Student: The target is a DUF4265 domain-containing protein from Actinomycetes, possibly a single domain of it. Its site spans strands, loops and helices, mixing aromatic side chains with charged ones.

The target sequence is: MAGQADVPEQMELQMTNSPGHVSYITHDAPVWRAEHNYIAMVDLAPFGFEDEWEQVWLRPLEGDEFEFCCIPFRVYGVALGDRVKLRDGKFVSSVASKSGRRVFRVFFTAPRPPIRGSDLRGALRSAISSGGFLSEWSGDRHVAVDIPAAVDPAGLFAAVEREIRDGTAYWEWGDAEPFKAEVGGHAE

The starting 68-residue minibinder is: MNLSKEEMIERVVERFREVYESGGRPPTEEQLEKVREYLRGISEEQVRIKMKNFNTMVMERLVRVVEQ

In silico complex, binder last:
């Protein structure tokens, strides 16, 4: 019987021409804008999310390769500056070479931080800025931070250490899993 | 170990409970049932992936499920 709230489709940040109800994760402010970026998709099904794609910003290179120009929110095994190949001109199909950069991702699980004293998300924003790191936010609870090769991210961890310990922030490296283009594609 | 889909669901639910209640209050049983309904509605393979890699993506999805 009815009586439960329906799931509103209107709150998604989406492209409208998605057959089969594909949800899109988008980048509104990619950190490496070029005059002519190439837009591609990453299918997130290999990571457990059927019918979800991450829309990514690339820069065309020679040899049918593309440079990643955004900091991935969801895909694993890809970082800013990685060189990738596409299938059908649309989907990232492989990582051709690694830039040496990493992605540090944080999701704040608490609905709202305490107002008294400090804004803890402000503390992380301040640490990102003062450390000279590039970052992209997906809403106000999820951030992806670019870590250049050989740069120490200790200040970023320090800025959220209490929240991580208390379970009010969850974190991960973006390379915790390798990139996978297809469900069940790899055997180790 | 070959867990059934229901056993895997309960492992994901328990992990979610641990992380969510660390954020200041325990989830209600109604919220946990929303999580179970979500997990029943996806394939067993998708549940297995979430159980094995309970990561930021999984936590974000489940938080959205209980906040709707």

Tutor: Every structure and binding effect here is computed rather than measured.

Student: The binder's Gln46, in helix 3, touches target Gly48 and Glu50 and hydrogen-bonds to Phe49's backbone. How would binding shift with arginine in place of Gln46?

Tutor: It would likely weaken greatly, so the start remains our template, the best design so far. No reliable pose emerges; perhaps arginine is too long to fit against that loop.

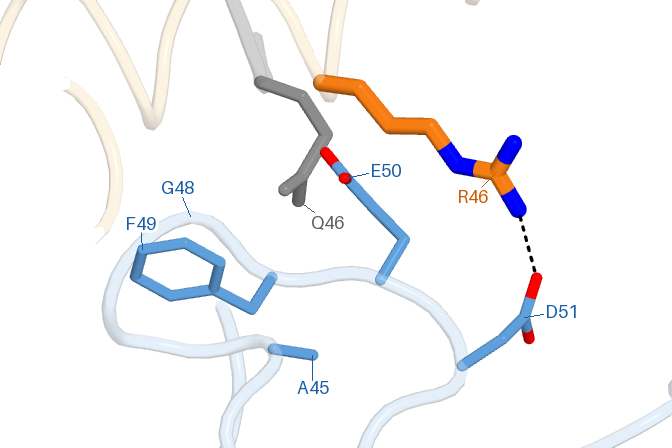
Arginine in place of Gln46 near target Gly48, Phe49 and Glu50, with the old side chain gray, the new orange and target residues blue. In every panel, a dashed line is a polar contact in that particular model; the description keeps to bonds found in a majority of the models.

Student: Binder Tyr20, in helix 1, has no steady contact, while Arg64, in helix 4, sits near target Arg74. Does a variant with arginine in place of Tyr20 and phenylalanine in place of Arg64 lose affinity?

Tutor: No, it gains a great deal of predicted affinity and becomes the template. Arg20 grazes target Tyr170, Phe64 has no steady partner here, and binder Ile49 reaches target Pro46. Relieving repulsion from Arg74 plausibly helps, though neither edit is isolated.

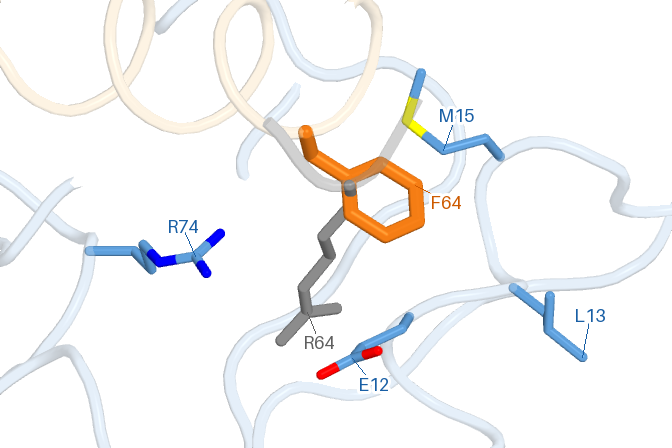
Phenylalanine in place of Arg64, near target Leu13, Met15 and Arg74.

Student: The binder's terminal Gln68 makes no lasting contact. Suppose it had leucine in place of Gln68. Would that be an upgrade?

Tutor: No, the prediction is more of a wash, and the template stays. Binder Arg61 picks up target Leu13, but the new leucine finds no partner, which probably explains the indifference.

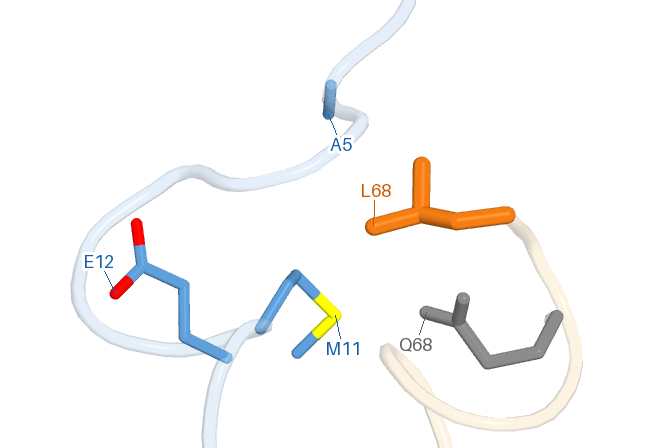
Leucine in place of Gln68, near target Met11 and Glu12.

Student: Binder Thr56, in helix 4, rests against target Tyr170 and Glu172, with hydrogen bonds to Glu172 and Trp171's backbone. How would binding shift with arginine in place of Thr56?

Tutor: It would probably not shift, so threonine stays. Arginine forms a salt bridge with target Glu172 and a hydrogen bond to Phe73's backbone, but approaches the target's positive Arg74 and Arg105. Attraction and repulsion may cancel.

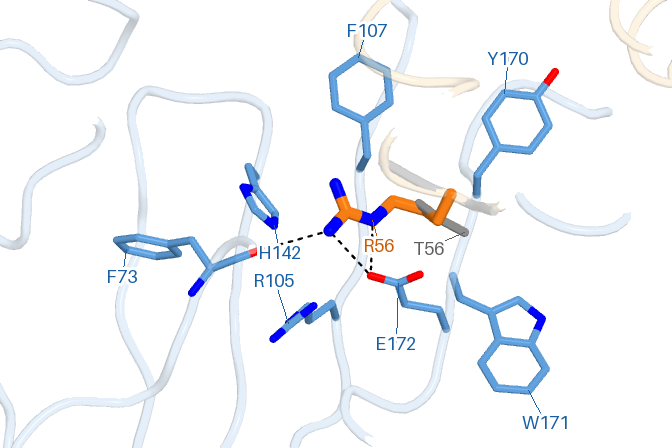
Arginine in place of Thr56, among target Phe73, Arg105 and Glu172.

Student: Binder Glu45, in helix 3, touches target Val183. Does the variant with lysine in place of Glu45 lose affinity?

Tutor: Yes, predicted affinity is lost, and the edit is dropped. Lysine still touches Val183, while binder Val58 leaves target Phe49. The charge reversal may matter, but the local contacts don't show why.

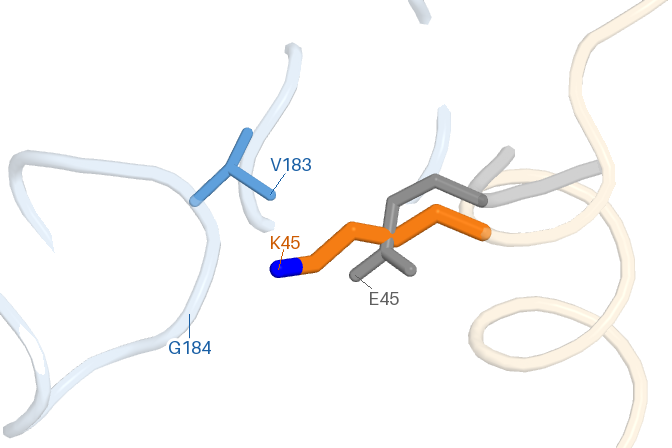
Lysine in place of Glu45, beside target Val183 and Gly184.

Student: Binder Ile49, in helix 3, lies against target Pro46, Phe47 and Gly48, and binder Thr56 meets the Tyr170 strand. Would histidine in place of Ile49, with alanine in place of Thr56, be an upgrade?

Tutor: No, a large predicted downgrade, so neither is kept. Histidine hydrogen-bonds to target Glu177 and Phe47's backbone but leaves Pro46; alanine touches the strand without threonine's hydrogen bonds. New polar contacts may not repay lost packing, though either edit could be responsible.

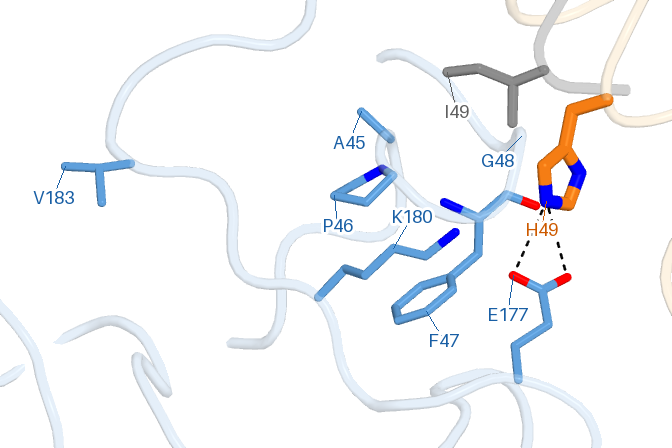
Histidine in place of Ile49, near target Pro46, Phe47 and Glu177.

Student: In helix 4, binder Arg61 touches target Phe49 and pairs with Glu52, while binder Val63 touches target Phe107. How would binding shift with leucine in place of Arg61 and tryptophan in place of Val63?

Tutor: It would likely weaken sharply, leaving the template unchanged. The binder's placement becomes uncertain. Leucine cannot form the salt bridge and tryptophan may crowd the interface, but their effects can't be separated.

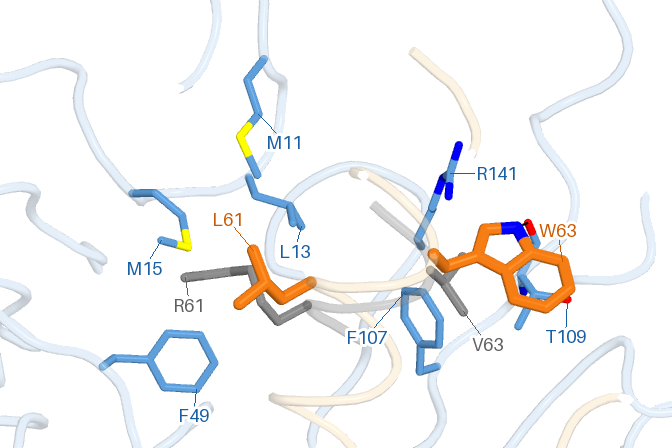
Leucine in place of Arg61 and tryptophan in place of Val63, near target Phe49 and Phe107.

Student: Does a variant with only glutamate in place of Val63, that neighbor of target Phe107, lose affinity?

Tutor: No, it gains predicted affinity and becomes the template. Glutamate keeps Phe107, reaches target Thr109 and hydrogen-bonds to Tyr170. Binder Arg25 also gains hydrogen bonds to the target. Glutamate's carbon stem probably preserves packing while its tip suits the tyrosine hydroxyl.

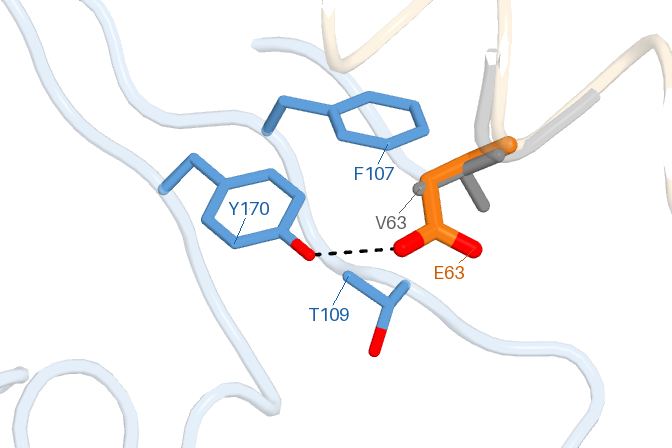
Glutamate in place of Val63, beside target Phe107, Thr109 and Tyr170.

Student: Binder Gln46 now hydrogen-bonds to the target backbone at Ala45, Phe49 and Glu50. Binder Glu60, in helix 4, pairs with target Arg74 and touches Phe107. Would valine in place of Gln46 and leucine in place of Glu60 be an upgrade?

Tutor: No, a steep computed downgrade, and both are dropped. Each still packs, but those hydrogen bonds and the salt bridge vanish. Packing alone seems insufficient at one or both positions.

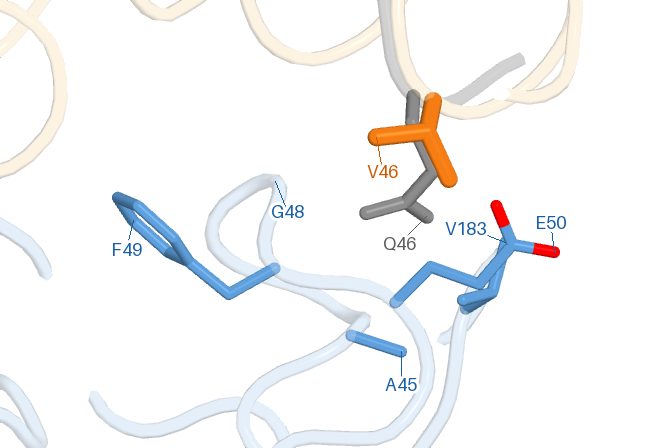
Valine in place of Gln46, near target Gly48, Phe49 and Glu50.

Student: Binder Thr56 hydrogen-bonds to target Trp171's backbone, and Val65, farther along helix 4, touches target Met15. How would binding shift with asparagine in place of Thr56 and alanine in place of Val65?

Tutor: It would likely weaken greatly, so the template stands. Asparagine keeps that hydrogen bond but stops packing against Trp171, and alanine loses Met15. Reduced nonpolar contact at either position could explain it.

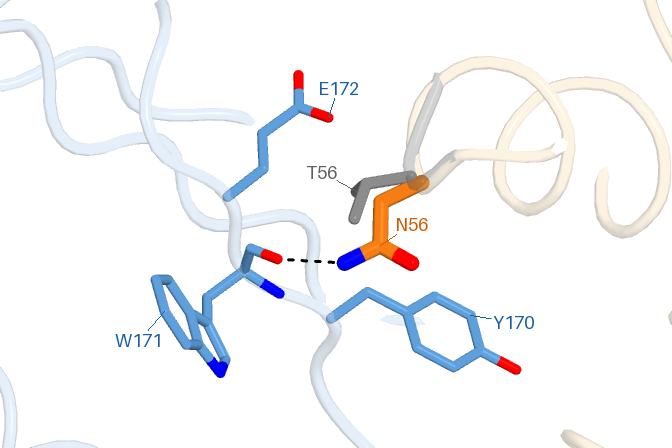
Asparagine in place of Thr56, beside target Tyr170, Trp171 and Glu172.

Student: Binder Arg61 meets target Phe49, Glu52 and now Gln14's backbone, though it sits near Arg74. Does the variant with proline in place of Arg61 lose affinity?

Tutor: Yes, much predicted affinity is lost, so arginine stays. Only the Phe49 contact survives. Proline removes the salt bridge and, lacking a backbone amide hydrogen, probably distorts helix 4.

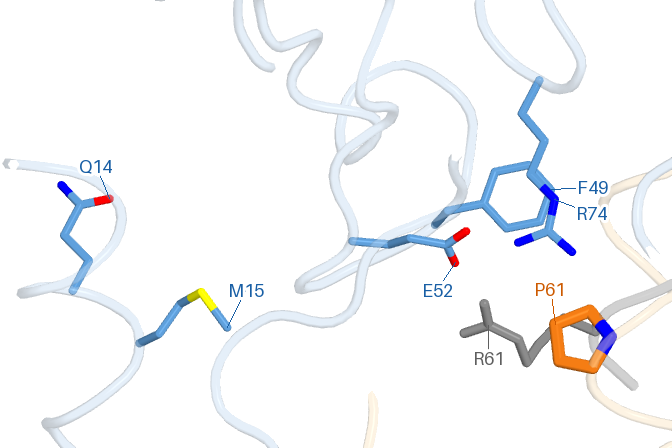
Proline in place of Arg61, near target Gln14, Phe49 and Glu52.

Student: Binder Val19, in helix 1, touches target Tyr170, and Glu67, in helix 4, pairs with target Arg141. Suppose we had threonine in place of Val19 and leucine in place of Glu67. An upgrade?

Tutor: No, a predicted downgrade, and neither carries forward. Threonine still touches Tyr170, while leucine trades the salt bridge for contact with target Pro111. That trade is a plausible cause, though threonine's polarity could contribute.

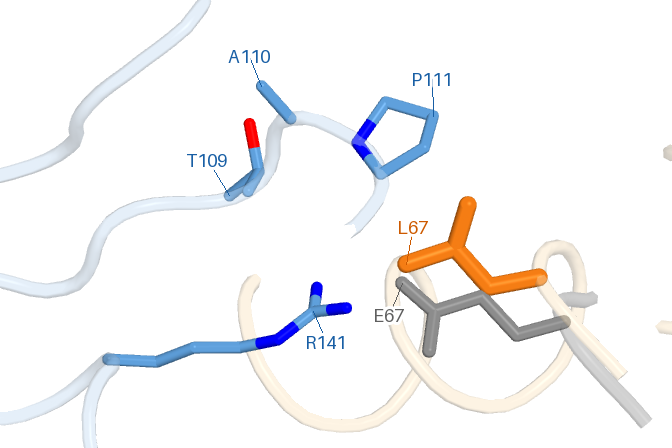
Leucine in place of Glu67, near target Pro111 and Arg141.

Student: Arg25, in a binder loop, hydrogen-bonds to target Tyr170 and Gly167's backbone, and binder Glu45 touches target Val183. How would binding shift with glutamate in place of Arg25 and isoleucine in place of Glu45?

Tutor: It would likely weaken severely, so the template holds. There is no dependable pose to explain why. Glutamate might be repelled by target Asp166, or losing Glu45 might matter.

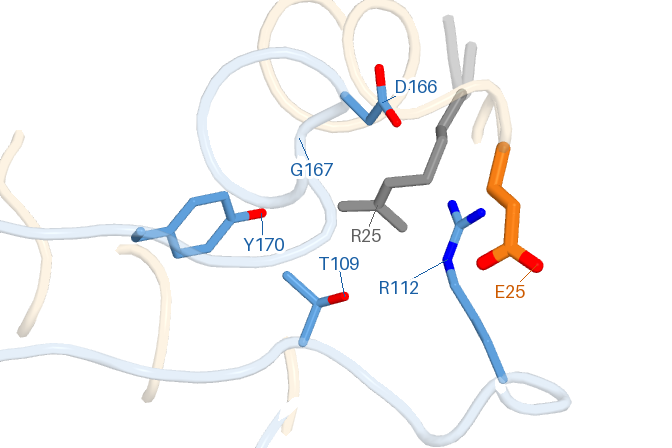
Glutamate in place of Arg25, near target Asp166, Gly167 and Tyr170.

Student: Binder Glu60 pairs with target Arg74 and leans on Phe107. Does the variant with aspartate in place of Glu60 lose affinity?

Tutor: Yes, modelled affinity falls, and glutamate stays. Aspartate keeps Phe107 and hydrogen-bonds to target His142, but loses the salt bridge. The charge is unchanged, so reach probably matters.

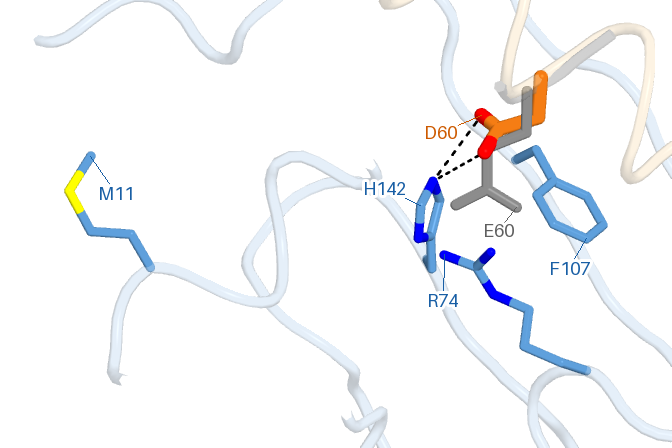
Aspartate in place of Glu60, among target Arg74, Phe107 and His142.

Student: Suppose the binder had isoleucine in place of Arg25, which bonds to target Gly167 and Tyr170. Would that be an upgrade?

Tutor: No, a predicted wash, so the template is unchanged. Isoleucine only brushes target Asp166, Gly167 and Thr168. Arginine's hydrogen bonds appear dispensable, perhaps because water can replace them.

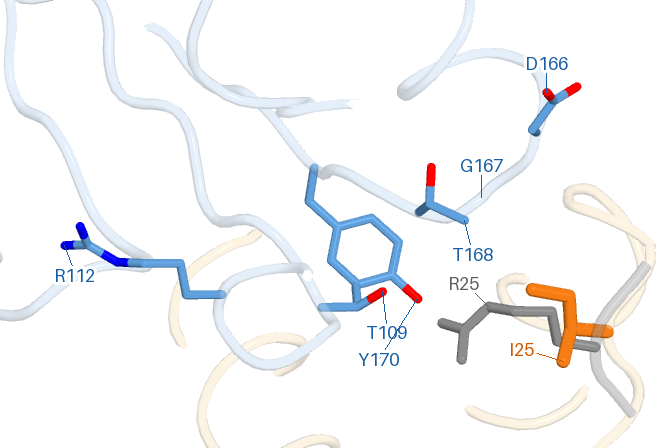
Isoleucine in place of Arg25, near target Asp166, Gly167 and Thr168.

Student: Binder Thr56 lies along target Tyr170, Trp171 and Glu172, bonding to Trp171's backbone. How would binding shift with leucine in place of Thr56?

Tutor: It would probably strengthen, making this the template. Leucine gives up Trp171 but nestles against target Arg105, Tyr170 and Glu172, and its backbone hydrogen-bonds to Glu172. It likely fills this space better than smaller residues, without arginine's repulsion.

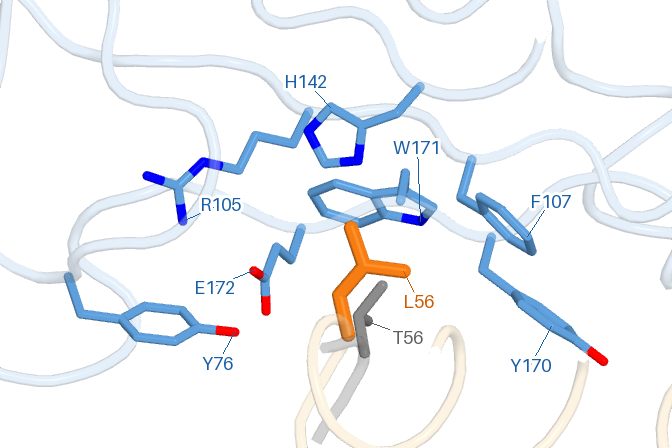
Leucine in place of Thr56, among target Arg105, Tyr170 and Glu172.

Student: Which design is best overall?

Tutor: That one, with predicted binding far better than the start's. It carries arginine in place of Tyr20, leucine in place of Thr56, glutamate in place of Val63 and phenylalanine in place of Arg64. Here Phe64 rests against target Met11, Phe107 and Arg141.

Its sequence is: MNLSKEEMIERVVERFREVRESGGRPPTEEQLEKVREYLRGISEEQVRIKMKNFNLMVMERLEFVVEQ

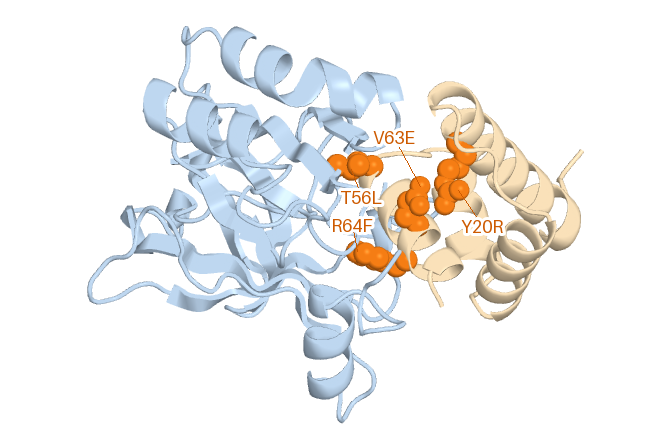
The whole final complex, with the target pale blue, the binder pale orange and side chains differing from the start as orange spheres.

Student: What does this target want from a binder?

Tutor: The predictions favor an interface carried by helices 3 and 4. On helix 4, they favor leucine at 56, glutamate at 63 beside target Tyr170, and charged side chains long enough to pair: binder Glu60 with target Arg74, and binder Arg61 with target Glu52.

On helix 3, they favor Gln46 for hydrogen bonding to the target backbone. Paired edits suggest, less firmly, nonpolar Ile49 against target Pro46 and Phe47, an uncharged residue at 64, and Glu67 opposite target Arg141. Binder positions 25 and 68 tolerate the nonpolar replacements tried.

The predictions disfavor lysine at 45, arginine at 46, a shorter acid at 60, proline within helix 4 and, probably, trading salt bridges for nonpolar contact alone.